The target is 5'-nucleotidase from Rhodobacterales.

Target sequence: MTLQAVMLDLDGTLADPSEGWFAALTLALKSQNVEVPPRAELGWTIGPPIWEVFEVLLGEGADIGEAVTDFYAAYMVGGVEDAELHDDAGEIIEAFRDLEAAVYITSVLPTPVAERQAEALGLDVHVDRIFGSEISGENADKTALFAHVLSETGHDPARCIVIADRRHDMDGARNNDIPTIGALWGFADEEELHMAEADGLAGSPEDVIEIAADLMGIDL

Starting minibinder sequence: MSEEELEMVKRALILQLKNDGFSKEEAKEIVEEIIEENRELVEQGDAGEFLLYQVDEVDKEYR

Predicted starting complex, target first:
């Protein structure tokens, strides 16, 4: 079996967006007159669909759409510049390119925001495409996003792999019949990824490549 | 800069000014003036950080 494409989550998997993410979140919450939780309580906000994050943080009756749009705008203009590339991101990308797979970034962030962040991290020149959502919310959850990627590329889902660090990524991939590798170095703990039934759990870049080869029946 | 990107930039700049105490109407007027004064740079693209600097300068003058 050949590997046609790998779909790499950006936030938590290839990069730590925390500084700019929490700054943008703070501005969006303040614009809704909502008390901002301590930073120590905000790690969970990186990874899930942003609408769901604000459903939790704002509660019922708030203008979630306005808060989400404020968050994206603030993150795009300033917050993306504070993201830090994980040391191993380049190694993962190079390994999948050596297997002759297309390498995509897939993000719940709107495409222009995801592109700006990838550019800030120097990733844009190393991947084949960046797939994000629409400002309107279209493709803002991973089920819809991965379906869109498959439709745009024509790849066989069974010959793709999603690599990500949150339950929502695993569920989205499974809903599209795409094999999954859970990245243990991100924002989810091992229990979250185990309960999400990832097809493999990777503690390191080497684990990622070995699991991918096993899933595809490729001899390294 | 695409129209979608420009609208996001405008929104971010307005949000910054509102957070600093300007009314929505004041913030919109300031941002529109800054964008118009920098029309050429905006049309070239990738003006966000420069426009944020311009907003900071106006913010200082009105405080």
């Amino acid at each position: 079996m050949t590997l046609q494409a790998v779909m790499l989550d950006l936030d938590g998997t290839l990069a730590d967006p925390s500084e700019g993410w929490f700054a943008a979140l703070t501005l969006a919450l303040k614009s809704q007159n909502v008390e901002v939780p301590p930073r120590a309580e905000l790690g969970w906000t990186i990874g899930p669909p942003i609408w769901e994050v604000f459903e939790v943080l704002l509660g019922e009756g708030a203008d979630i759409g306005e808060a989400v749009t404020d968050f994206y705008a603030a993150y795009m203009v300033g917050g993306v510049e504070d993201a830090e590339l994980h040391d191993d991101a380049g190694e993962i990308i190079e390994a999948f390119r050596d297997l002759e797979a297309a390498v995509y970034i897939t993000s719940v962030l709107p495409t222009p925001v995801a592109e700006r962040q990838a550019e800030a991290l120097g990733l844009d020149v190393h991947v084949d495409r960046i797939f994000g959502s629409e400002i309107s919310g279209e493709n803002a959850d991973k089920t819809a996003l991965f379906a869109h990627v498959l439709s745009e590329t024509g790849h066989d889902p069974a010959r793709c792999i999603v690599i990500a660090d949150r339950r929502h990524d695993m569920d989205g991939a499974r809903n599209n019949d795409i094999p999954t590798i859970g990245a243990l170095w991100g924002f989810a703990d091992e229990e979250e990824l185990h309960m999400a039934e990832a097809d493999g759990l990777a503690g390191s870049p080497e684990d990622v490549i070995e699991i991918a080869a096993d899933l595809m029946g490729i001899d390294l | 800069m695409s129209e979608e990107e420009l609208e996001m930039v405008k929104r971010a700049l307005i949000l910054q000014l509102k957070n600093d105490g300007f009314s929505k109407e004041e913030a919109k007027e300031i941002v529109e003036e800054i964008i118009e004064e920098n029309r050429e740079l905006v049309e070239q693209g990738d003006a966000g950080e420069f426009l944020l600097y311009q907003v900071d300068e106006v913010d200082k003058e009105y405080r």

All structures and binding outcomes described here come from computation, and none has been measured.

## Positions 8, 11 and 46

What do M8Q, R11L and D46L do to the starting binder? The variant underperforms in silico. It replaces two residues in the first helix and one in a loop, but neither design can be placed reliably on the target, so contacts offer no explanation.

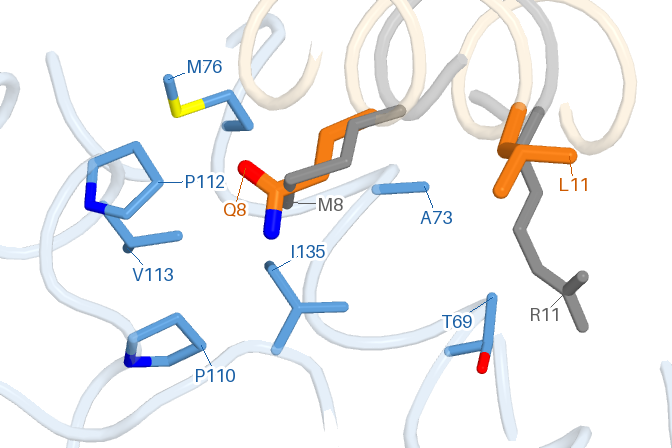
M8Q and R11L near target Thr69, Ala73 and Pro110, with old side chains in gray, new ones in orange and target residues in blue. Throughout, dashed lines are the polar contacts of just the one model drawn; the description keeps to bonds found in a majority of the models.

## Positions 4, 15 and 49

How does the starting design respond to E4H, L15M and E49I? Predicted binding is reduced. Two negative charges disappear from the first and third helices, and the binding position remains unresolved.

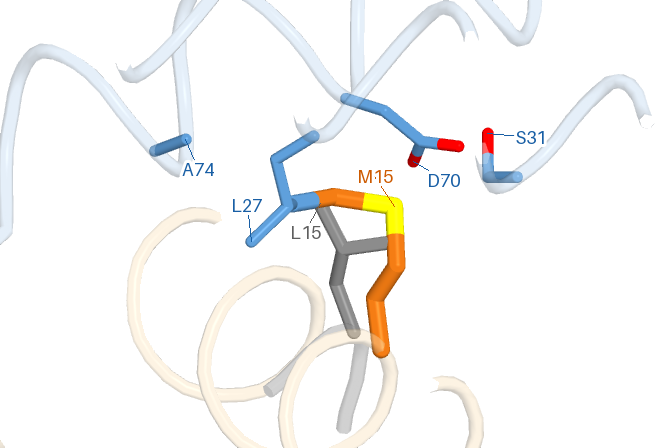
L15M near target Leu27, Ser31 and Asp70.

## Positions 5 and 52

What about E5S with L52Y? The calculation disfavors this pair. With a shorter side chain in the first helix and an aromatic ring in the third, there is still no dependable interface to interpret.

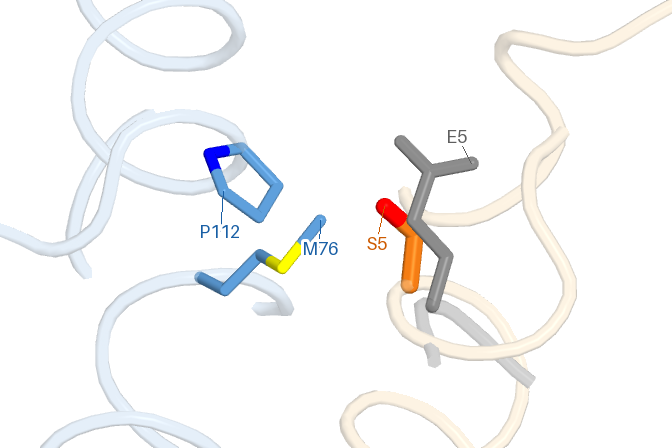
E5S near target Met76 and Pro112.

## Position 12

Does A12G, the removal of one methyl group, matter? The variant is a far better predicted binder and becomes the incumbent. The binder now adopts a well-defined position, with Gly12 of its first helix just grazing target Ala73, Ala74 and Val77. Glycine usually destabilizes a helix, but here it probably lets two helices approach more closely than even alanine allows.

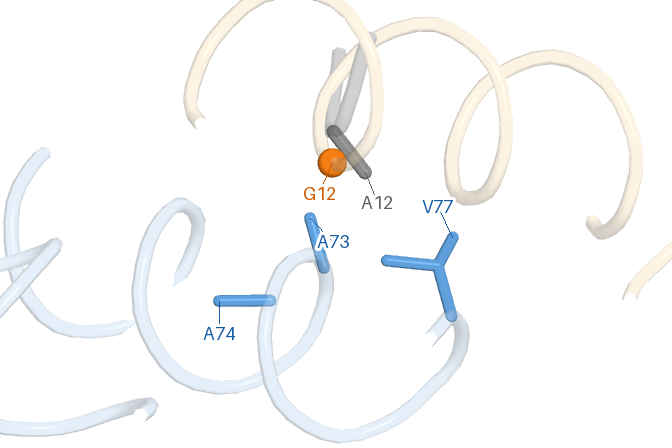
A12G facing target Ala73, Ala74 and Val77.

## Position 48

What happens when G48V replaces a glycine in the third helix? The change is computed to be favorable and is kept. Binder Gly48 only brushes target Arg116, whereas valine rests against it, and binder Met8 also gains contact with target Pro110. This site appears to have room for a side chain, and arginine's long stem offers a surface for nonpolar contact.

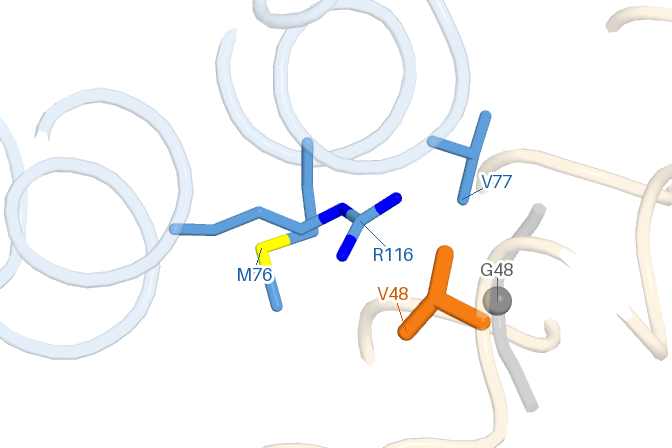
G48V near target Met76, Val77 and Arg116.

## Positions 11, 15 and 49

How do R11H, L15W and E49M fare together? Predicted binding is greatly reduced, and the binder's placement becomes uncertain. In the incumbent, Arg11 lies against target Thr69 and Ala73 and forms a salt bridge with target Asp70, which binder Leu15 also touches. Histidine is shorter and mostly uncharged, and tryptophan may crowd the site. Either could outweigh any relief from removing binder Glu49's charge near target Glu81.

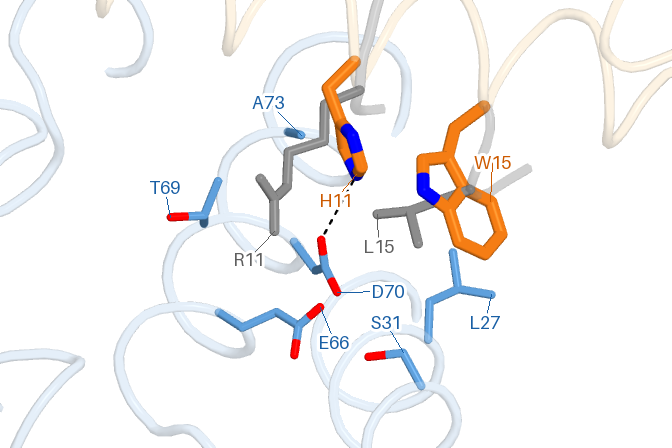
R11H and L15W near target Leu27, Thr69, Asp70 and Ala73.

## Position 15

What is the effect of L15P alone? It is strongly disfavored by the calculation. Proline loses leucine's steady contact with target Asp70, and binder Asn19, a turn further along, separates from target Leu27. Proline lacks the backbone hydrogen that helical bonding requires, so it probably distorts this stretch.

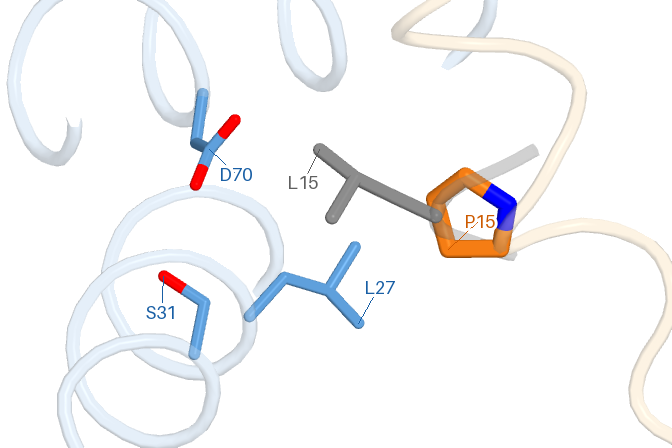
L15P near target Leu27, Ser31 and Asp70.

## Positions 4, 5 and 49

What follows from exchanging three glutamates through E4A, E5T and E49L? The variant is a poorer predicted binder. Binder Glu4 rests on target Ile135, and binder Glu5 on target Met76 and Pro112, but their shorter replacements hardly reach these partners. Binder Met8 also leaves target Pro110. Leu49 turns a like-charge encounter with target Glu81 into a packing contact, which seemingly fails to make up for the losses.

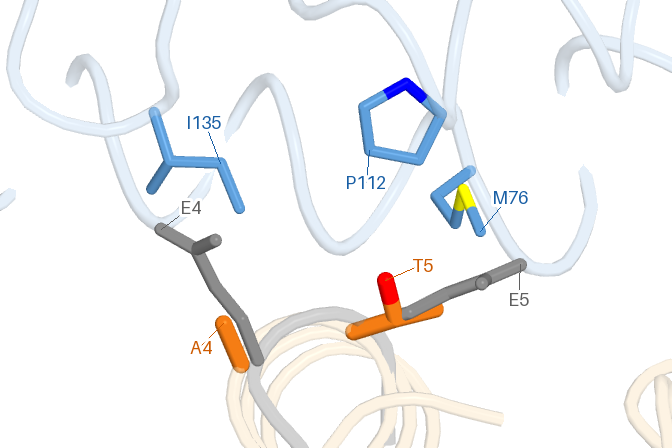
E5T and E4A near target Met76, Pro112 and Ile135.

## Positions 12 and 46

Where do G12M and D46N lead? The pair underperforms badly in silico, leaving no trustworthy binding arrangement. Asparagine removes the binder loop's negative charge near target Glu119, while methionine puts a long side chain where glycine skims target Ala73, Ala74 and Val77. Crowding at position 12 would fit the earlier alanine result, although the two changes are not separated here.

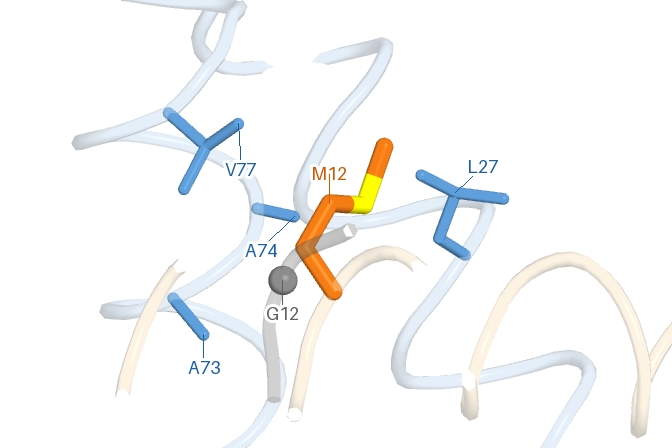
G12M facing target Ala73, Ala74 and Val77.

## Positions 19, 35 and 48

What comes of combining N19D, I35V and V48M? Predicted binding is improved, and all three are carried forward. Binder Asp19 preserves the contact with target Leu27 and adds a salt bridge to target Lys30. Binder Met48, longer than valine, reaches target Met76 as well as Arg116. Position 35, in the second helix, has no lasting target contact either way. Both new interactions plausibly help, but their shares are unknown.

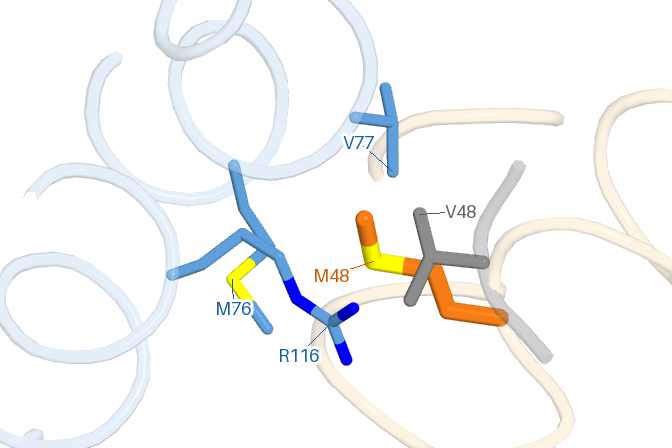
V48M near target Met76, Val77 and Arg116.

## Position 46

How does D46Q, a single change in the loop, compare with the incumbent? It is computed to be unfavorable. Binder Asp46 forms a salt bridge with target Arg116 while sitting near the like charge of target Glu119, and neutral glutamine engages neither. Binder Arg11 gains a salt bridge to target Glu66, yet the balance is negative. The attraction to Arg116 seems worth more than the nearby repulsion costs.

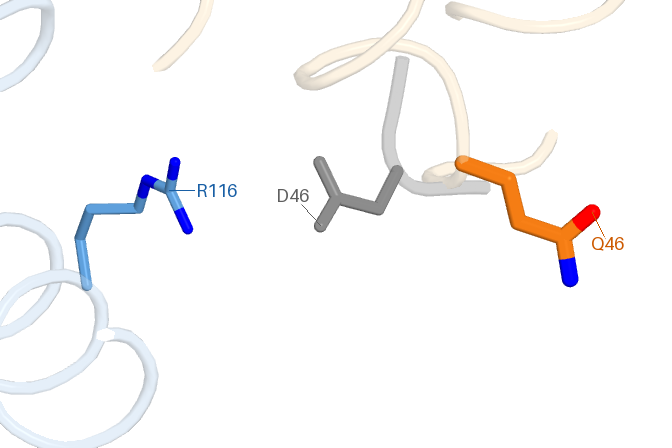
D46Q beside target Arg116.

## Positions 4 and 48

What do E4V and M48Y bring? This variant outperforms the incumbent in silico and replaces it. Binder Tyr48 keeps the contacts with target Met76 and Arg116 and adds a hydrogen bond to the backbone of Met76. Binder Val4 only lightly touches target Pro112 and Ile135, giving up glutamate's firmer contact with Ile135 but removing a like charge near target Glu134. The gain could come from the hydrogen bond, the reduced repulsion or both.

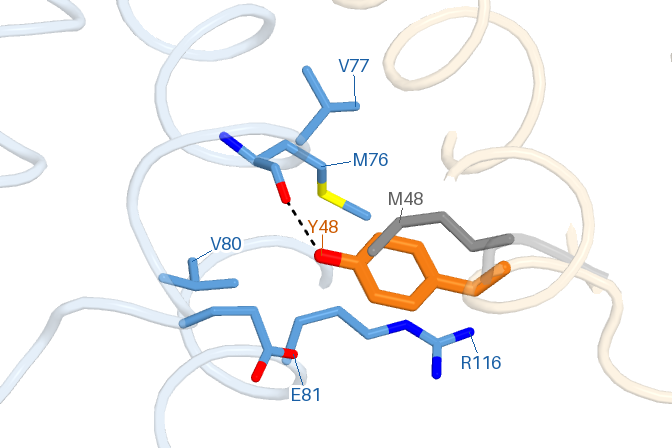
M48Y near target Met76, Glu81 and Arg116.

## Positions 13, 15 and 48

What is the result of L13A, L15M and Y48H? The calculation disfavors the combination. Binder Ala13 scarcely reaches target Val77, which leucine contacts well, and binder His48 stays against target Met76 and Arg116 without the hydrogen bond. Binder Val9 loses target Met76, and binder Met8 trades target Pro110 for Met76. Binder Met15 adds target Leu27 to its Asp70 contact, apparently too little to compensate.

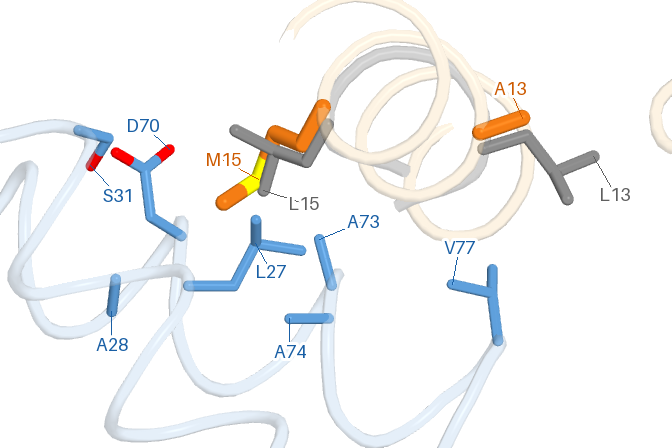
L15M and L13A near target Leu27, Asp70 and Val77.

## Positions 9, 12 and 19

How does the first helix take V9N, G12W and D19M? The variant is a much poorer predicted binder, and its position on the target is no longer clear. Polar asparagine replaces a valine nestled against target Met76 and Val77, tryptophan occupies the tight glycine site, and methionine cannot form a salt bridge with target Lys30. Each could do harm, and tryptophan fits the pattern of side chains faring poorly at position 12.

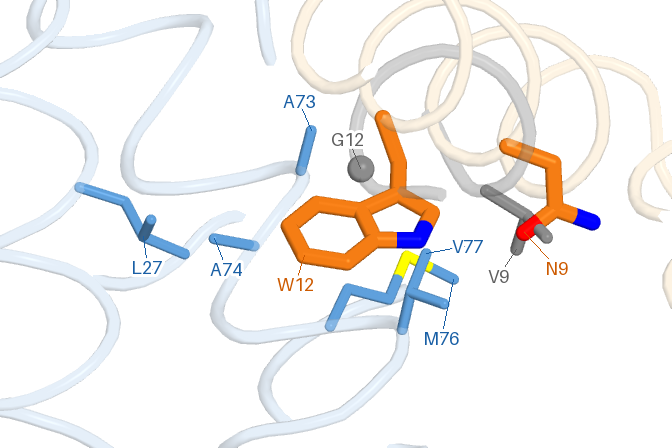
G12W and V9N near target Ala73, Ala74, Met76 and Val77.

## Positions 19 and 48

What happens with D19S and Y48I? Predicted binding falls sharply. Binder Ser19 loses the salt bridge to target Lys30 and most contact with target Leu27. Binder Ile48 still meets target Arg116 but neither touches Met76 nor bonds to its backbone. Elsewhere, binder Glu5 loses its salt bridge to target Arg116, binder Gln16 leaves target Val77, and binder Met8 shifts from target Pro110 to Met76. Weakening two separate anchors may unsettle the whole interface.

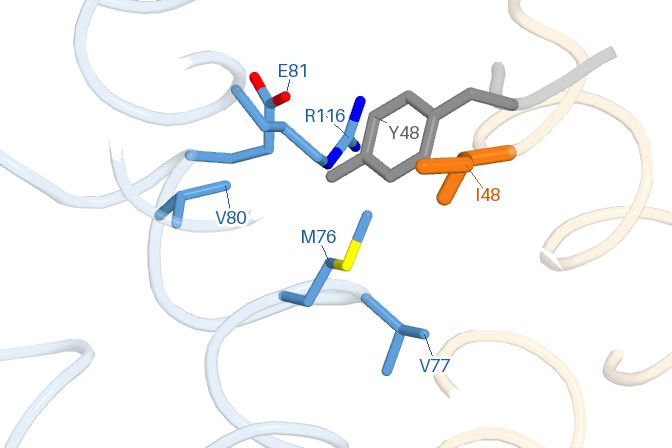
Y48I near target Met76, Val77 and Arg116.

## What the predictions favor

The best design carries E4V, A12G, N19D, I35V and G48Y, the last reached through valine and methionine. It is a far better predicted binder than the start, with a confidently modelled interface.

Final sequence: MSEVELEMVKRGLILQLKDDGFSKEEAKEIVEEIVEENRELVEQGDAYEFLLYQVDEVDKEYR

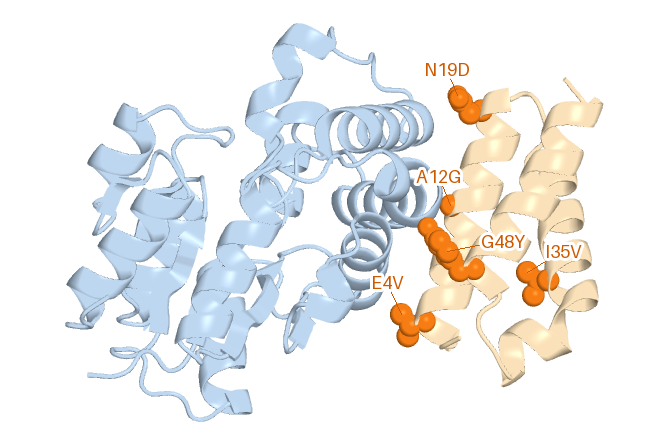
The final complex, with the target in pale blue, the binder in pale orange and side chains that differ from the start as orange spheres.

The predictions favor a binder helix lying close against target Ala73, Ala74 and Val77, with glycine at position 12. Nonpolar binder residues surround this spot: Val9 meets target Met76 and Val77, Leu13 and Leu52 meet Val77, and Met8 meets target Tyr72, Pro110, Val113 and Ile135. Position 48 suits a larger side chain, and the best design's tyrosine spans target Met76 and Arg116 while hydrogen bonding to the Met76 backbone.

Around this core, the predictions favor complementary charges. Binder Arg11 pairs with target Glu66 and Asp70, binder Asp19 with target Lys30, and binder Glu5 and Asp46 with target Arg116. Binder Glu49 remains near the like charge of target Glu81, but no variant tests its replacement alone.

Single changes argue most directly against alanine at position 12, proline at 15, glutamine at 46 and glycine at 48. Combined changes also suggest avoiding bulk at 12, shorter side chains at 5 and 13, and loss of the charges at 11 and 19.